Side-chain swaps in an antibody Fv against ClpS

The target is the ATP-dependent Clp protease adapter protein ClpS from Candidatus Pelagibacterales.

Target sequence: MNNSFRFETNFNNPILYEVIFLNDQVTTIEFIIRVLKHIFNKEHKHALKLTRKIHEEGYGVVGSYIYEIAGQKELETSLMARDENFPLRVVIKIK

Starting Fv, with each chain numbered sequentially: VH: QVQLKESGPGLVAPSQSLSITCTVSGFSLTSYHVNWVRQPPGKGLEWLGMIAVDGSTSYNSALKSRLSISKDNSKSQVFLKMNSLHTDDTARYYCARSKSRVMDYWGQGTTLTVSS VL: DIQMTQSPASLSASVGETVTITCRASGNVYFALAWYQQKQGKSPQLLVYYDDTLKDGVPSRFSGSGSGTQYSLKINSLQPEDFGSYYCQHGSRAPYTFGGGTKLEIK

This is the structural model for those sequences.
Amino acid sequence: MNNSFRFETNFNNPILYEVIFLNDQVTTIEFIIRVLKHIFNKEHKHALKLTRKIHEEGYGVVGSYIYEIAGQKELETSLMARDENFPLRVVIKIK
Amino acid sequence: QVQLKESGPGLVAPSQSLSITCTVSGFSLTSYHVNWVRQPPGKGLEWLGMIAVDGSTSYNSALKSRLSISKDNSKSQVFLKMNSLHTDDTARYYCARSKSRVMDYWGQGTTLTVSS
Amino acid sequence: DIQMTQSPASLSASVGETVTITCRASGNVYFALAWYQQKQGKSPQLLVYYDDTLKDGVPSRFSGSGSGTQYSLKINSLQPEDFGSYYCQHGSRAPYTFGGGTKLEIK
Repeated sequence: MNNSFRFETNFNNPILYEVIFLNDQVTTIEFIIRVLKHIFNKEHKHALKLTRKIHEEGYGVVGSYIYEIAGQKELETSLMARDENFPLRVVIKIK
Repeated sequence: QVQLKESGPGLVAPSQSLSITCTVSGFSLTSYHVNWVRQPPGKGLEWLGMIAVDGSTSYNSALKSRLSISKDNSKSQVFLKMNSLHTDDTARYYCARSKSRVMDYWGQGTTLTVSS
Repeated sequence: DIQMTQSPASLSASVGETVTITCRASGNVYFALAWYQQKQGKSPQLLVYYDDTLKDGVPSRFSGSGSGTQYSLKINSLQPEDFGSYYCQHGSRAPYTFGGGTKLEIK
């Protein structure tokens, strides 16, 4: 890795990106929990609480990561959702 | 103010088709889903189906072969069509909006009688 | 499909009494359980959603509880305006089925 890898050398404030699930009614609660557990490594109780928060607020931050990892998790989530014909939207924003 | 109002034919013969329009105001069909629910006289509520903001639909499994839901976002209208009517389809038909798995506003309903 | 079994089908009670209505799901509905009130001749109205959250304007004498597959609506200190029909509904996945309803009548 060369020294120009900026987020690795940012000692004061590494740049993090939030992965955000947008609420819809068609994506099943079971699917959201399964994704949170398997892609975002949430314990079951935490995944349930987070899923409820997404529904109460219309969206929810499910994790914060460096850009490449946030992008990987968004892509994996979106591919799983599309494969099961769910409209779940996942967005990434700088923290 | 959020409002939903159903408009339908009132009386229809068996084997014909039902068409009911839900006209909404005070919110956008691009922000809220719309559900259809019916209630036969003296009986309980039966969920019929939903059209989501993106236009995708889901239906009651027992009625799926006879139901079609569509919408026109620019006209603020949602349409319920049911084919091959039976006398058992006699009911009050409601539309109700939802966003987060709950129907927070309902129309007044319109009565359909299926009789020869 | 998840089926909702609601009990009792009818219930007679006096003003000032406390009643409980129950709803059992054939599968896990998580937090996606709602209760609706329907007064005679009127449209249903949302009372409780996400198991135990009261809709704004609903009196605190109403309370929801439960988790997973077993849910209850409790009405403390019944008032004359509380008589009517009550329905549970799940929203965990389509189809979003209702319970069979409970008719609450004045004794």

Every structure here is modeled, and every binding outcome is a prediction from those models, not a measurement.

Q: Is heavy-chain A52→I + R101→Y + light-chain F31→W + S92→R likely to make the binder stickier toward the target?

A: No, likely far less sticky. In the starting design, our baseline, heavy-chain R101 hydrogen-bonds to target Q25, T27 and H55, while light-chain F31 lies against target I29, L48, T51, R52 and H55. The variant cannot be placed reliably on the target. Disturbing those contacts may be why, but no single swap can be blamed.

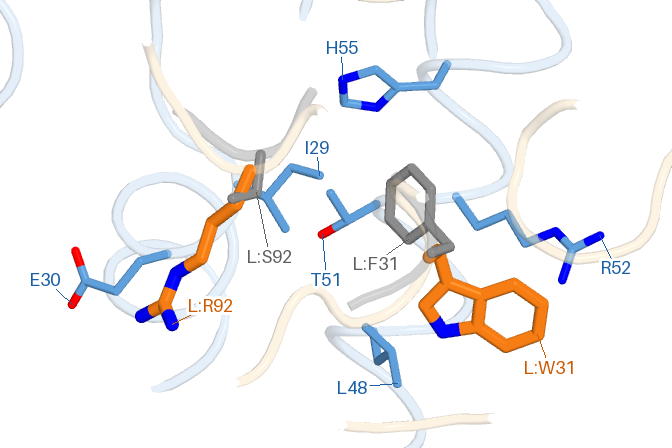
Light-chain F31→W + S92→R overlaid on the baseline pose near target I29, R52 and H55, with old side chains gray, new ones orange and target residues blue. Here and below, any dashes link polar atoms that lie close in one sampled model; the description keeps to bonds found in a majority of the models.

Q: Does light-chain S92→A + A94→L strengthen or weaken the complex?

A: It is predicted to strengthen it greatly, and becomes the baseline. Light-chain position 92 keeps its backbone hydrogen bond to target I29, and L94 reaches target V26, where alanine made no lasting contact. Covering that nonpolar valine plausibly outweighs some lost heavy-chain contacts with target Q25, though neither swap is tested alone.

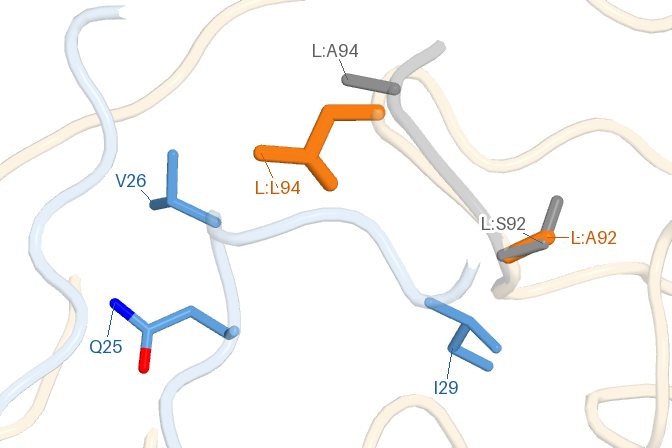
Light-chain S92→A + A94→L with target Q25, V26 and I29.

Q: Does heavy-chain V53→P improve binding?

A: Yes, in the model, and the swap is kept. Neither residue steadily touches the target, but heavy-chain S98 gains hydrogen bonds to target Q25, and heavy-chain R101 settles against that glutamine again. Proline restricts the backbone, so it may act indirectly by shaping the binding loops.

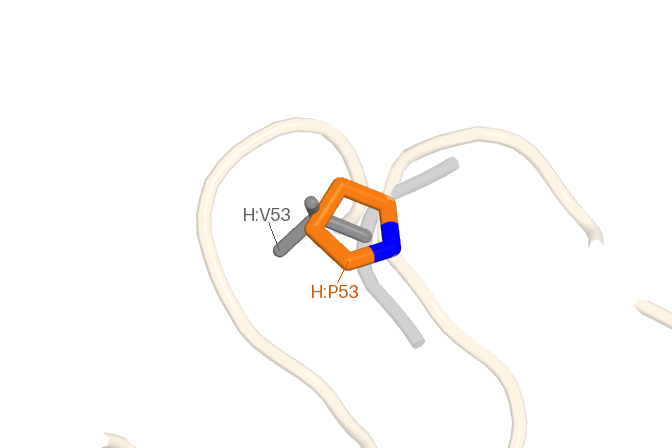
Heavy-chain V53→P, with no target residue close enough to draw.

Q: True or false: the light-chain Y96→W variant binds less tightly than the baseline.

A: False; it is predicted to bind more tightly, and is carried forward. Tyrosine's hydrogen bond to the target Q25 backbone gives way to tryptophan packing against that residue, while heavy-chain R101 loses its own packing there. The broader ring may cover the glutamine better.

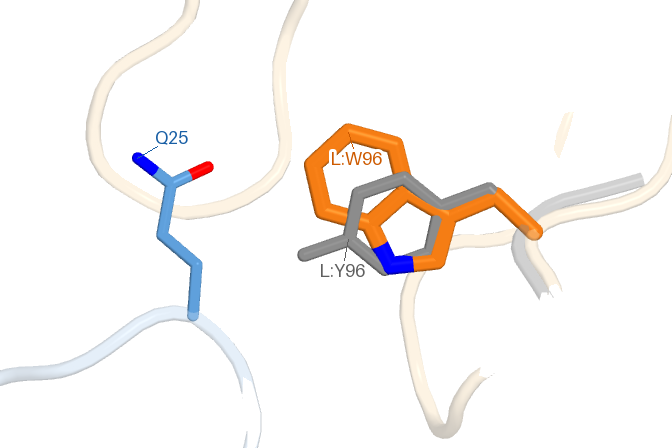
Light-chain Y96→W beside target Q25.

Q: How would you rate heavy-chain R101→S + light-chain F31→Q + D52→E + T53→E?

A: Very harmful to predicted binding, with no dependable bound arrangement. The swaps remove the arginine and phenylalanine that meet target I29 and H55. They also alter light-chain D52 and T53, which hold target R52 by a salt bridge and a hydrogen bond, respectively. These effects cannot be separated.

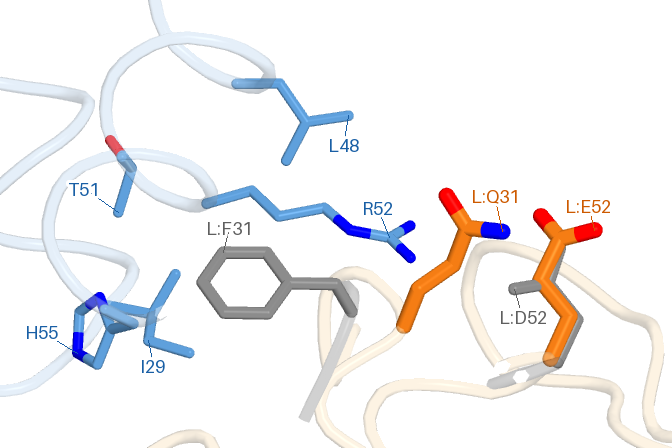
Light-chain F31→Q + D52→E overlaid on the baseline pose near target I29, R52 and H55.

Q: How does heavy-chain K99→Y change binding?

A: It leaves predicted binding about as is, so lysine stays. Lysine grazes target Q25, and tyrosine only brushes target N23, Q25, H55, E57 and G58. Being near more residues seems to add little without firm contact.

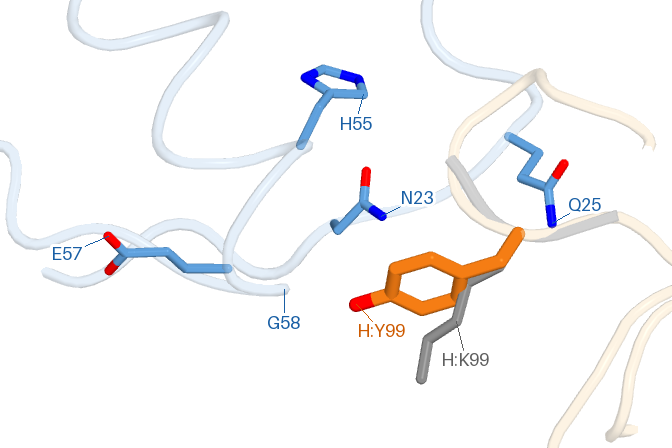
Heavy-chain K99→Y with target N23, Q25, H55, E57 and G58.

Q: Is heavy-chain S58→M likely to make the binder stickier?

A: No, binding is expected to be roughly unchanged, and the baseline stands. Methionine rests against target V26, which serine hardly reached, but heavy-chain M50 loses its packing against target Q25. Gain and loss may cancel.

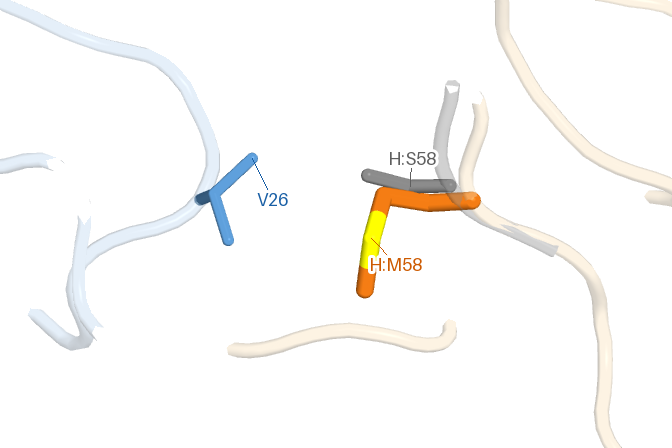
Heavy-chain S58→M beside target V26.

Q: Does heavy-chain S98→R strengthen or weaken the complex?

A: It weakens the modeled complex severely, leaving no trustworthy pose. Serine hydrogen-bonds to target Q25, and a long, charged arginine probably cannot fit where that small hydroxyl sits.

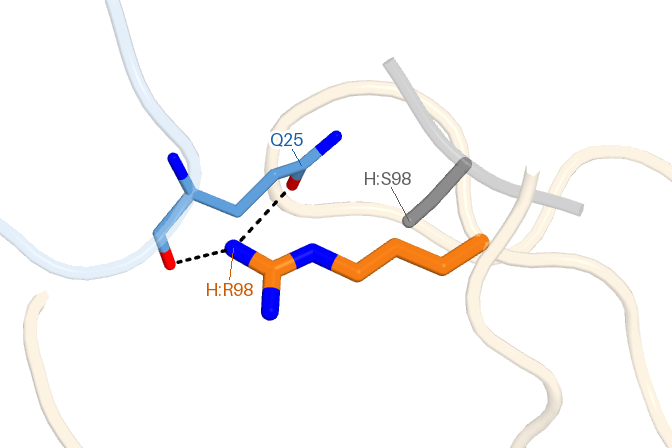
Heavy-chain S98→R beside target Q25.

Q: Does light-chain F31→Y improve binding?

A: No, it makes predicted binding worse. The ring still meets target I29, L48, T51 and R52, adds hydrogen bonds to the T51 and R52 backbone, and trades packing against H55 for a hydrogen bond. Heavy-chain contacts shift too: K99 gains backbone bonds, but S100 loses its bond to target N23 and its packing against H55, and R101 leaves target I29. The added hydroxyl may cost more in rearrangement than its bonds repay.

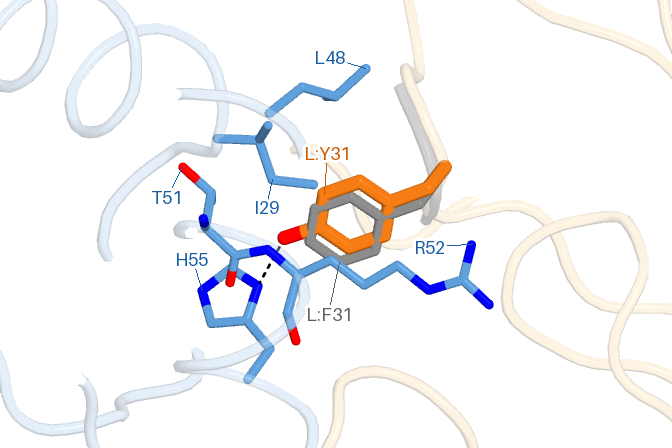
Light-chain F31→Y with target I29, L48, T51, R52 and H55.

Q: True or false: the heavy-chain H33→K variant binds less tightly than the baseline.

A: True, it is predicted to bind far less tightly, and no convincing complex emerges. Histidine both presses against target Q25 and hydrogen-bonds to it. A flexible, charged lysine is presumably a poor substitute for that flat ring.

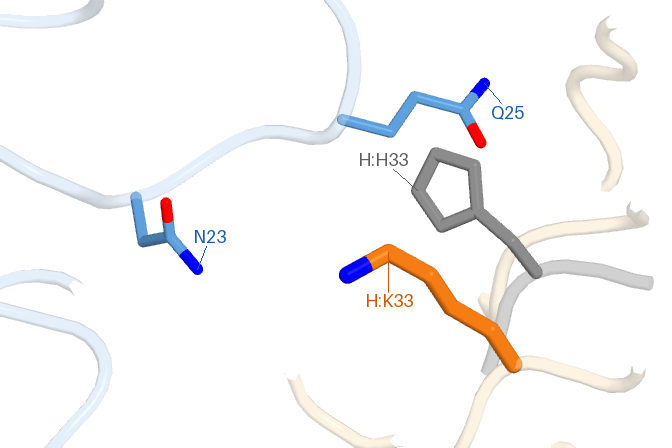
Heavy-chain H33→K with target N23 and Q25.

Q: How would you rate heavy-chain S98→N + K99→S + light-chain F31→T + W96→Q?

A: Harmful, according to the prediction. Heavy-chain N98 and light-chain Q96 only skim target Q25, which their predecessors held by hydrogen bonds and packing. Heavy-chain S99 and light-chain T31 make no steady contact, so phenylalanine's coverage of the target helices is gone. Light-chain Y50 gains contacts with target R52 and H55, apparently too little to offset the combined losses.

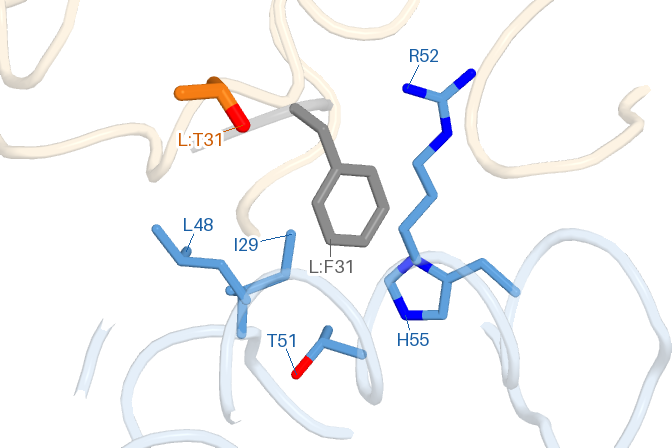
Light-chain F31→T with target I29, L48, T51, R52 and H55.

Q: Briefly, how does heavy-chain H33→Y + light-chain A32→M + G91→S + R93→S change binding?

A: It boosts predicted binding, and all four swaps join the baseline. Heavy-chain Y33 keeps a ring against target Q25 and bonds to its backbone, while heavy-chain K99 and S100 gain backbone bonds to Q25 and S98 loses its own. Light-chain M32 packs against target I29 and H55, where alanine only grazed I29, although neighboring F31 lets go of target I29 and L48. Light-chain S91 makes no steady contact, and S93 meets target T28 as arginine did. Methionine may fill the space better, but the credit belongs to the set.

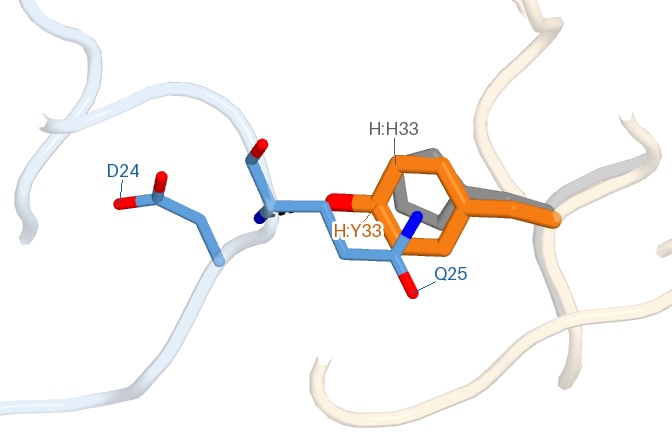
Heavy-chain H33→Y with target D24 and Q25.

Q: Is heavy-chain R101→S on its own likely to make the binder stickier?

A: No, it is expected to be far less sticky. Arginine hydrogen-bonds to target H55 and the backbone of D24 and T27, and lies along Q25, I29 and H55. Serine keeps only the backbone bond to Q25, and light-chain A92 also loses hold of target I29. Serine seems too short to span this site.

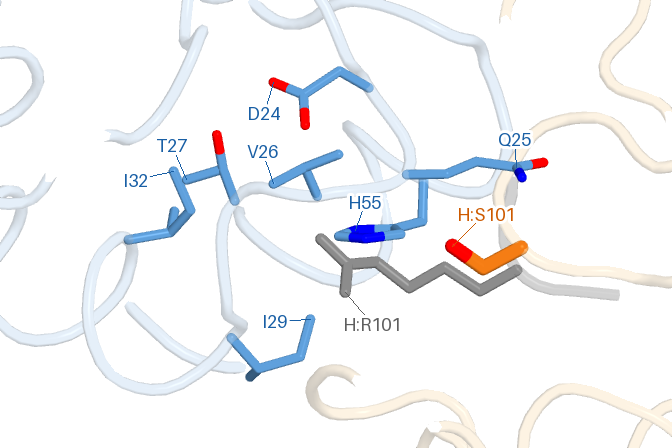
Heavy-chain R101→S with target D24, Q25, T27, I29 and H55.

Q: Does heavy-chain R101→E strengthen or weaken the complex?

A: It weakens it sharply in the model. Glutamate still engages target Q25 and hydrogen-bonds to N23 and H55, but loses the bonds to the D24 and T27 backbone and the packing against I29 and H55. A likely reason is that arginine reaches farther and donates hydrogen bonds to backbone carbonyls, which a carboxylate cannot do.

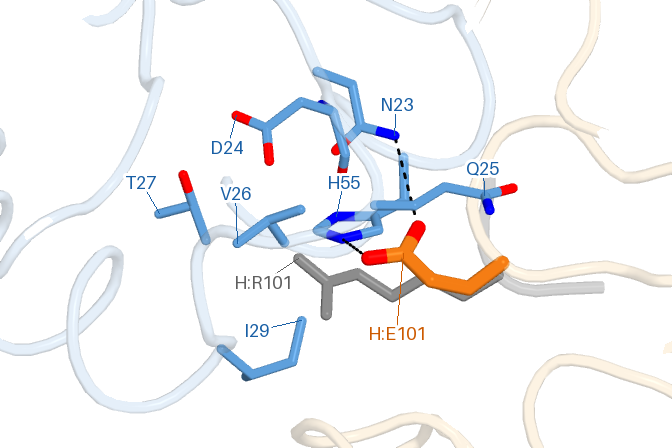
Heavy-chain R101→E with target N23, D24, Q25, T27, I29 and H55.

Q: Does heavy-chain Y33→F improve binding?

A: No, the prediction is roughly neutral, so tyrosine stays. The ring still rests on target Q25 without the hydrogen bond, and heavy-chain R101 gains a salt bridge to target D24. This suggests the ring matters more than its hydroxyl.

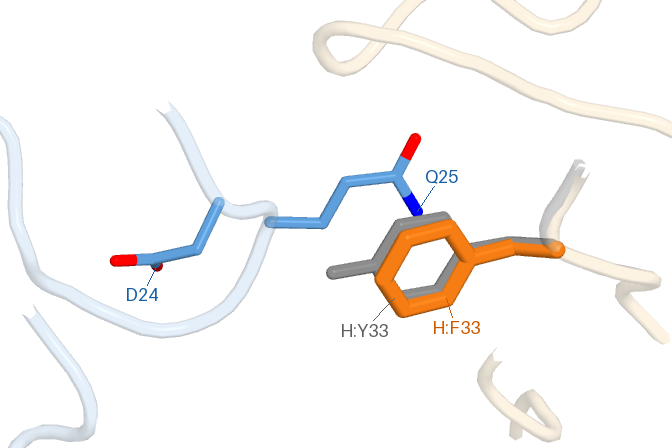
Heavy-chain Y33→F with target D24 and Q25.

Q: True or false: the heavy-chain Y33→K + K99→G + S100→K + light-chain F31→Y variant binds less tightly than the baseline.

A: True, computed binding is far weaker, and the pose is too uncertain to read. The swaps remove a ring from target Q25 and replace the small serine bonded to target N23, Q25 and H55. Heavy-chain K33 and light-chain Y31 each hurt an earlier baseline, but their shares here are unknown.

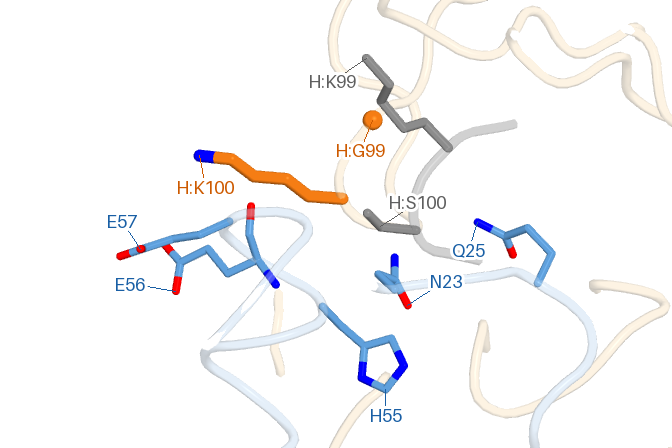
Heavy-chain S100→K + K99→G overlaid on the baseline pose near target N23, Q25, H55, E56 and E57.

Q: How would you rate light-chain Y50→F?

A: Neutral, by prediction, so the swap is not kept. The backbone bond to target R52 and the packing against E56 persist, and phenylalanine also leans on H55. The hydroxyl appears dispensable.

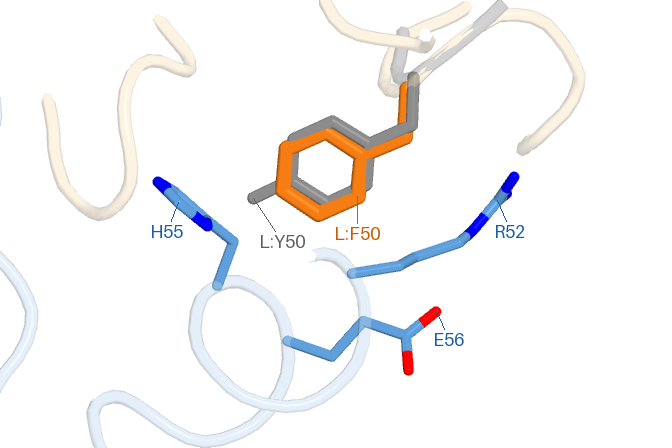
Light-chain Y50→F with target R52, H55 and E56.

The best design overall carries heavy-chain H33→Y + V53→P and light-chain A32→M + G91→S + S92→A + R93→S + A94→L + Y96→W. It is predicted to bind far better than the start, with a confidently modeled interface.

Final sequence: VH: QVQLKESGPGLVAPSQSLSITCTVSGFSLTSYYVNWVRQPPGKGLEWLGMIAPDGSTSYNSALKSRLSISKDNSKSQVFLKMNSLHTDDTARYYCARSKSRVMDYWGQGTTLTVSS VL: DIQMTQSPASLSASVGETVTITCRASGNVYFMLAWYQQKQGKSPQLLVYYDDTLKDGVPSRFSGSGSGTQYSLKINSLQPEDFGSYYCQHSASLPWTFGGGTKLEIK

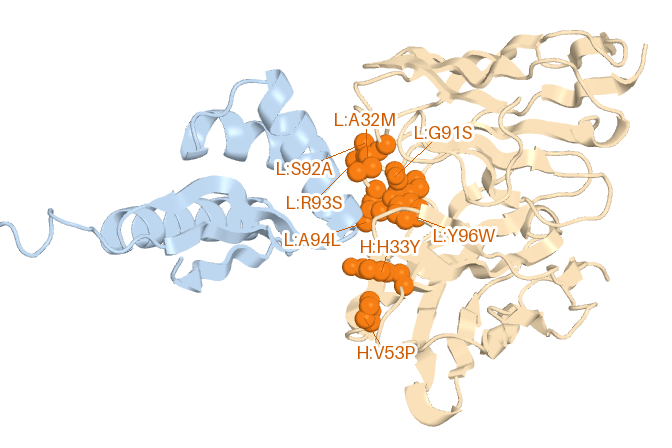
The final complex, with the target pale blue, the binder pale orange and side chains changed from the start as orange spheres.

The predictions favor a binder that surrounds Q25 in the target's loop. That means a ring at heavy-chain 33, tryptophan at light-chain 96 and small hydrogen-bonding serines at heavy-chain 98 and 100, though the latter is never tested alone. Arginine at heavy-chain 101 ties that loop to I29 and H55 on the target's helices, and proline at heavy-chain 53 seems to help from a distance.

They also favor nonpolar cover nearby: phenylalanine at light-chain 31 against target T51 and R52 and, judging from combined swaps, light-chain leucine 94 on target V26 and light-chain methionine 32 on target I29 and H55. Light-chain 50 accepts tyrosine or phenylalanine, while light-chain D52 and T53 remain polar partners for target R52. The predictions argue against shortening or reversing the charge of heavy-chain R101, placing long, positively charged side chains at heavy-chain 33 or 98, and adding a hydroxyl to light-chain F31.